# Antibody side chains at the surface of a Burkholderia cupin domain

A tryptophan on one strand of the target marked the site where the third heavy-chain loop (CDR-H3) of an antibody Fv rested. The target was an (S)-ureidoglycine aminohydrolase cupin domain-containing protein from Burkholderia. All structures and outcomes were computed, and none was confirmed by experiment.

Target sequence: MPAVLDISAITDALAPNGEPVQYRVPPAKLIAGDPLQTLTPGFTSPCGRFSTGIWESTPGRWHVAYTEAEYCEILEGTSVIADPEGNTKTVRAGDRFVIPPGFRGTWEVVERTRKIFVAYDEQPPA

Starting Fv: VH: EVQLVESGAEVKKPGSSVKVSCKASGDNFRNFILSWVRQAPGQGLEWMGGINIYDDTTNYAQKFQGRVTITADESTSTAYMELSSLRSEDTAVYYCARLIIFKRPSEPSRLGLGVWGQGTTVTVSS VL: QSALTQPASVSGSLGQSVTISCTGSSSDSGDDLEVSWYQQHPGKAPNLMIYDVIRRLGVSNRFSGSKSGNTASLTISGLQAEDEADYYCSSFPSGTSGVFGGGTKLTVL

Folding the sequences together gives this model.
Amino acid sequence: MPAVLDISAITDALAPNGEPVQYRVPPAKLIAGDPLQTLTPGFTSPCGRFSTGIWESTPGRWHVAYTEAEYCEILEGTSVIADPEGNTKTVRAGDRFVIPPGFRGTWEVVERTRKIFVAYDEQPPA
Amino acid sequence: EVQLVESGAEVKKPGSSVKVSCKASGDNFRNFILSWVRQAPGQGLEWMGGINIYDDTTNYAQKFQGRVTITADESTSTAYMELSSLRSEDTAVYYCARLIIFKRPSEPSRLGLGVWGQGTTVTVSS
Amino acid sequence: QSALTQPASVSGSLGQSVTISCTGSSSDSGDDLEVSWYQQHPGKAPNLMIYDVIRRLGVSNRFSGSKSGNTASLTISGLQAEDEADYYCSSFPSGTSGVFGGGTKLTVL
């Protein structure tokens, strides 16, 4: 019998399917700063299409391109998401939103940002 | 903590079969994607095949097609690899290992064999 | 990816850096080669070190991954005696289909 999981309580004592990682934005995508990013995975379905976790980044700005639908809930900080036409969405602690598949633009972390994410990727890597 | 515990060492005659077990714990068994990897003395790692427990999908390396069978028993949380028509060159350590999948926001999923059994030594001699 | 090629051995002195290459035998989409890197000490199971270019939690920052075209690389800086081991790259084009490189023996002089 699988247990109901509390995503906000996931710790580095190991989610069974994944483990915490740290990384930086690749130079090809980087616009400003040197953001250090941390992913703490939650549940990920065996097929890889459904993923949850906690994501964090220090300040910086970089190019993003989403192939997946992603629900985001900001826990801490301030970020600005912009499309190529310059339209912006500023997100802060307590904000909840969806980034649809096909979105391309930039993510800027103004203040260290922590979020819960839930991703659905209809076509995970082969 | 996810663990994989394999069955004990085996000595086999040419032409016979061996069936190595891999008992999984620390997660719901249906969440496991397992690979079997062997290593002959002084040689490299050789992927033999894998099983996705969720949907019972199996795949085998072409070298072993027709000689290897990978199965699973959900009631005991145990996977099995059976290799038939043994030859002396099948002398090796046989590992089971769990595939880890994780998803970062706006990035492709990443894959790796993150949890390994202790290995089962199979010796094929006349 | 159907085959991955690694040098059979590399060596370096304490404190130096070494790089181990992993080259795919066939180009697929023009994307850079994605592999995972494993360290194996004698008599032990392999240990996953790096997903693609991302260091696994707890792996020393002396280990780094990089990639360009059909070649992925593992770089070990500040070599220490315990780095002497066999190193493997692997690719999993799907969750139930995989391949390993032939392995590289690192000797620390």

Residues were numbered sequentially along each chain, not by an antibody scheme. Each design was compared with the template it was made from, the best design up to that point.

## CDR-H2 and the target's cysteine loop

Design 1 swapped heavy aspartate 55 to tyrosine, and its predicted binding outperformed that of the starting Fv. The aspartate had made no lasting contact, whereas the tyrosine lay against target Pro46 and Cys47. Heavy Asn52 also gained a hydrogen bond to the target Pro46 backbone. An aromatic ring probably suited this nonpolar patch better than a short, charged side chain. This design became the template.

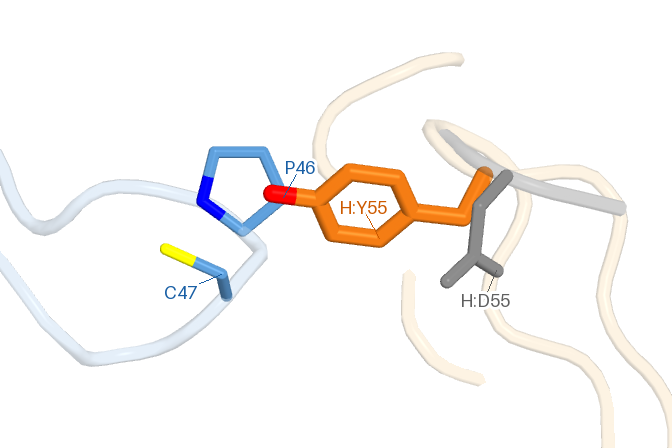
Heavy aspartate 55 (gray) to tyrosine (orange), with target Pro46 and Cys47 in blue. The close-ups each come from a single predicted structure, whose polar contacts are dashed; a bond that most other predictions lack is treated as absent in the text.

In design 2, heavy tyrosine 55 to methionine left the Fv a weaker predicted binder. Methionine lost target Pro46 and only grazed Cys47, and heavy Lys103 lost its salt bridge to target Asp121. A flexible hydrophobic chain seemed a poor substitute for the flat ring, and tyrosine was kept.

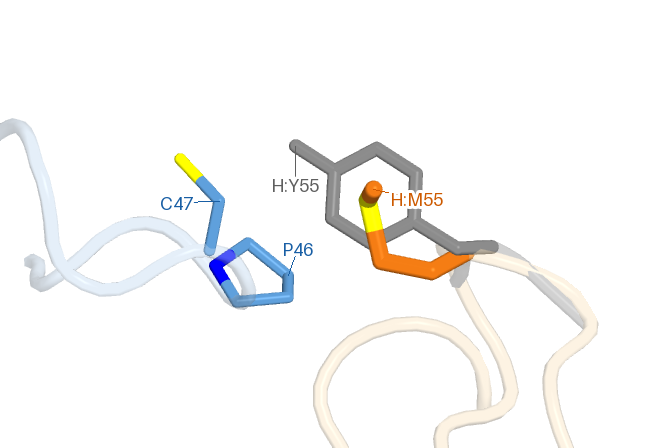
Heavy tyrosine 55 to methionine, with target Pro46 and Cys47.

## CDR-H3 and the flanking light-chain loops

Design 3 swapped heavy isoleucine 100 to threonine, phenylalanine 102 to asparagine and serine 109 to histidine, yielding a far looser binder in the prediction. Heavy Phe102 had covered target Val21 and Leu39, which asparagine scarcely reached. Heavy Thr100 met target Gly18 and Glu19 instead of Asn17, while heavy His109 kept target Pro125, reached Asp121 and hydrogen-bonded to the Gly48 backbone. Lost hydrophobic packing was a plausible cause, but no swap was isolated. None was kept.

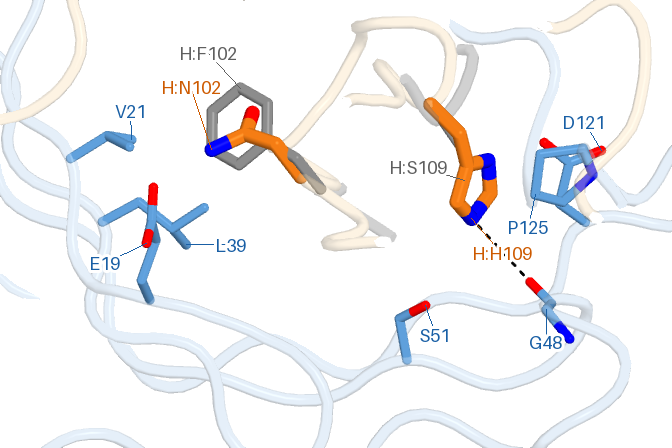
Heavy serine 109 to histidine and phenylalanine 102 to asparagine, with target Val21, Leu39, Gly48, Asp121 and Pro125.

Design 4 combined heavy lysine 103 to threonine, light isoleucine 54 to glutamine and light serine 94 to phenylalanine, and its modelled binding fell far below the template's. Heavy Lys103 had formed salt bridges with target Glu68 and Asp121, whereas the short, neutral threonine simply rested on target Phe117. Light Gln54 stayed on target Tyr23, and light Phe94 gained contact with target Cys47 and Gly48. Leaving the acidic residues without their partner may have been costly, although the other swaps could have contributed. The template was unchanged.

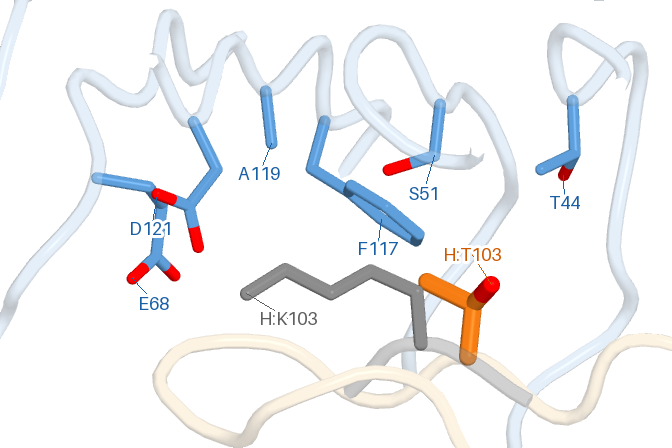
Heavy lysine 103 to threonine, with target Ser51, Glu68, Phe117 and Asp121.

In design 5, heavy arginine 104 to leucine left predicted binding about as good as before. Both side chains lay on target Tyr23, and leucine also reached Leu39. However, the Fv shifted, and heavy Asp27 and Arg98 lost hold of target Pro16. The gains and losses may have cancelled, and arginine remained in the template.

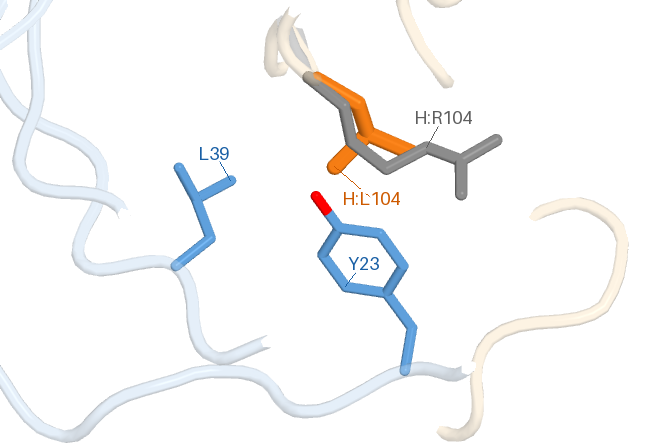
Heavy arginine 104 to leucine, with target Tyr23 and Leu39.

Design 6, light glycine 95 to leucine in CDR-L3, yielded a tighter predicted binder. Glycine had only brushed target Ala126, while leucine settled against target Cys47, which heavy Tyr55 also contacted. Fuller nonpolar cover of this loop probably outweighed a lost hydrogen bond between light Tyr51 and target Glu19. The swap was carried forward.

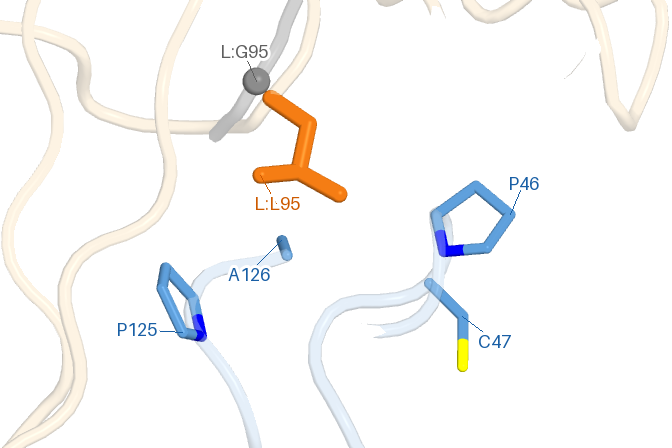
Light glycine 95 to leucine, with target Pro46, Cys47, Pro125 and Ala126.

Design 7 combined heavy arginine 104 to lysine, heavy leucine 111 to tyrosine and light tyrosine 51 to leucine, and its computed binding greatly underperformed the template's. Heavy Lys104 still met target Tyr23, and light position 51 had no stable contact before or after. Heavy Tyr111 gave up a faint touch on target Pro125, heavy Ser109 left that proline too, and heavy Pro105 lost target Glu70. These modest changes did not clearly explain so large a drop, and the design was set aside.

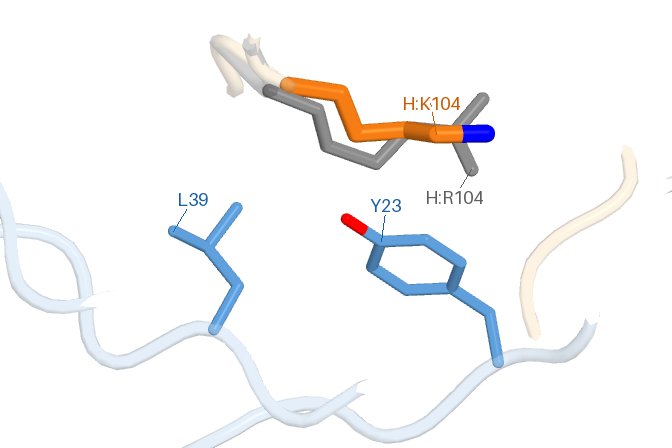
Heavy arginine 104 to lysine, with target Tyr23 and Leu39.

In design 8, heavy arginine 104 to leucine was repeated and left the Fv a stronger predicted binder. Leucine kept the contact with target Tyr23, while heavy Phe102 gained target Pro41 and heavy Pro105 lost target Glu70. Unlike design 5, this one carried light Leu95 and held its pose. The benefit therefore seemed to depend on context, since the leucine's own contact did not explain it. The swap entered the template.

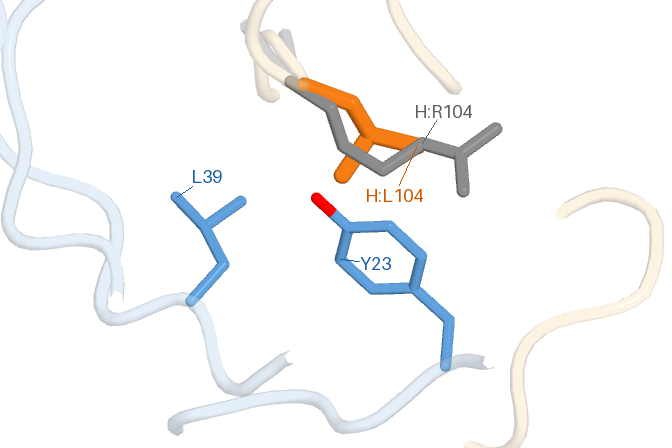
Heavy arginine 104 to leucine, beside target Tyr23 and Leu39.

Design 9, heavy proline 105 to tyrosine, yielded a much looser modelled binder. Proline had nestled against target Trp55, Lys115 and Phe117. Tyrosine lost target Phe117 but hydrogen-bonded to Tyr66, Glu70 and Lys115. The Fv also moved, loosening the packing of heavy Phe102 on target Pro41 and of heavy Lys103 on target Glu68. The new bonds apparently could not make up for the loss of a compact, rigid residue, and proline was retained.

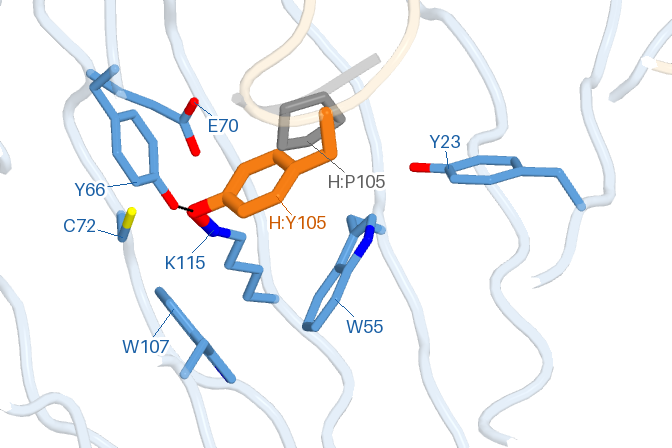
Heavy proline 105 to tyrosine, with target Tyr23, Trp55, Tyr66, Glu70 and Lys115.

## CDR-L2 and the rim of the interface

Design 10 combined heavy phenylalanine 102 to isoleucine, light isoleucine 54 to alanine and light leucine 57 to isoleucine, and its predicted binding surpassed the template's. Heavy Ile102 kept target Pro41 but released Val21 and Leu39, which were picked up by light Tyr51 and heavy Leu104, respectively. Light Ala54 still met target Val21 and Tyr23.

Light Leu57 had rested on target Glu19 and Pro20. Isoleucine lay along target Pro20, Val21 and Gln22, and its backbone hydrogen-bonded to Glu19 and the Pro20 backbone. CDR-L2 may have fitted this strand more closely, although no single swap could be credited. All three were carried forward.

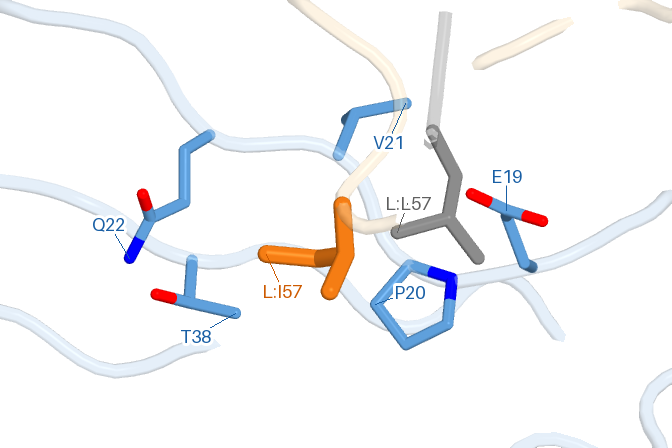
Light leucine 57 to isoleucine, with target Glu19, Pro20, Val21 and Gln22.

In design 11, light tyrosine 51 to aspartate left the Fv a roughly equal predicted binder. This framework position lost its contact with target Val21, and light Ala54 lost target Tyr23. Those contacts appeared to contribute little, and the template stayed as it was.

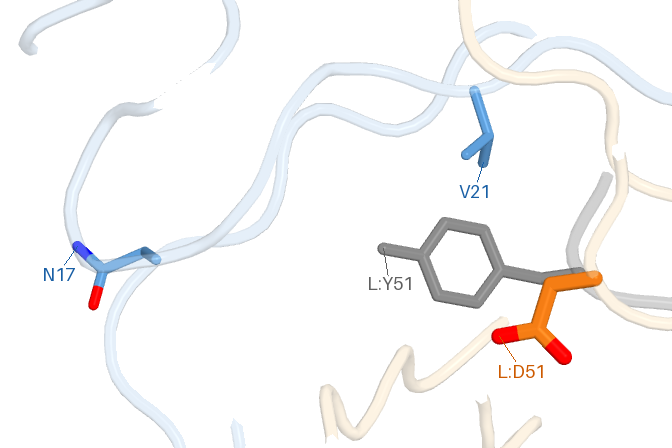
Light tyrosine 51 to aspartate, with target Asn17 and Val21.

Design 12, heavy arginine 98 to leucine at the base of CDR-H3, yielded a binder predicted to be comparable to the template. A hydrogen bond to the target Pro16 backbone gave way to nonpolar contact with that residue, while heavy Val2 gained a backbone hydrogen bond to it. One arrangement probably compensated for the other. The swap was not kept.

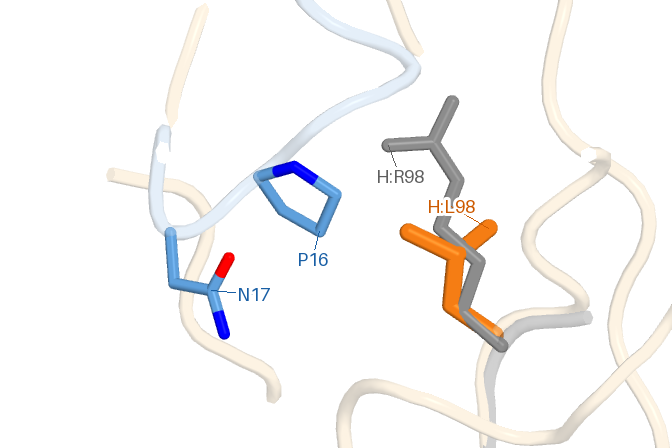
Heavy arginine 98 to leucine, with target Pro16 and Asn17.

Design 13 swapped light serine 94 to glycine, and its computed binding paralleled the template's. Both residues only skimmed target Ala126, suggesting that the hydroxyl did little at this edge of CDR-L3. Serine was retained.

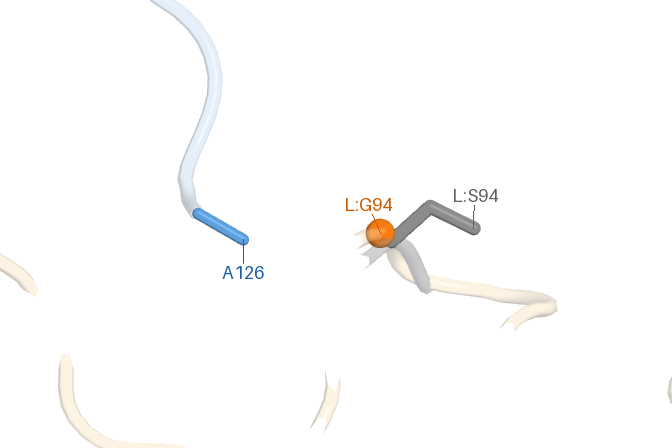
Light serine 94 to glycine, with target Ala126.

In design 14, heavy tyrosine 55 to valine, heavy glutamate 107 to glutamine and light arginine 55 to phenylalanine left expected binding about the same. Heavy Val55 fell short of target Pro46 and Cys47, and heavy Gln107 lacked the salt bridge to target Lys29. Light Phe55 kept the backbone hydrogen bond to target Gln22 but lost the side-chain one. The contacts did not explain this tolerance, although light Leu95 on the cysteine loop may have made heavy Tyr55 less important. The swaps were not adopted.

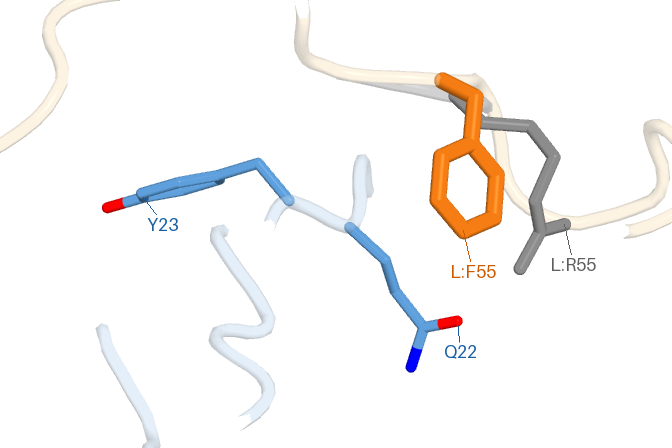
Light arginine 55 to phenylalanine, with target Gln22 and Tyr23.

## The whole interface

Design 10 was the best overall, with predicted binding far better than that of the starting Fv. It carried heavy Tyr55, Ile102 and Leu104 together with light Ala54, Ile57 and Leu95.

Final Fv: VH: EVQLVESGAEVKKPGSSVKVSCKASGDNFRNFILSWVRQAPGQGLEWMGGINIYYDTTNYAQKFQGRVTITADESTSTAYMELSSLRSEDTAVYYCARLIIIKLPSEPSRLGLGVWGQGTTVTVSS VL: QSALTQPASVSGSLGQSVTISCTGSSSDSGDDLEVSWYQQHPGKAPNLMIYDVARRIGVSNRFSGSKSGNTASLTISGLQAEDEADYYCSSFPSLTSGVFGGGTKLTVL

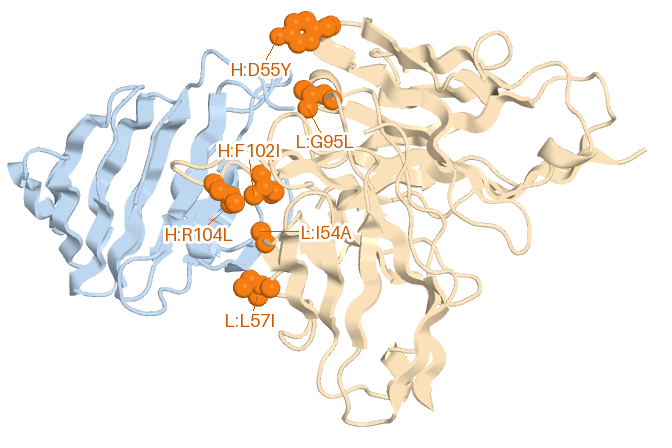
The final complex, with the target pale blue, the Fv pale orange and side chains that differ from the start as orange spheres.

The predictions favored a CDR-H3 with compact heavy Pro105 against target Trp55, positively charged heavy Lys103 beside target Glu68, and hydrophobic residues at heavy 102 and 104 over target Pro41, Tyr23 and Leu39. They also favored nonpolar cover of target Pro46 and Cys47, supplied by heavy Tyr55 and light Leu95, and a CDR-L2 with small Ala54 and branched Ile57 along target Glu19 to Tyr23. Heavy 98 tolerated leucine, and light 51 tolerated aspartate.

They disfavored bulky tyrosine at heavy 105 and methionine in place of heavy Tyr55. A polar residue at heavy 102 and a short, neutral one at heavy 103 also appeared best avoided, although the evidence at both positions came only from combined swaps.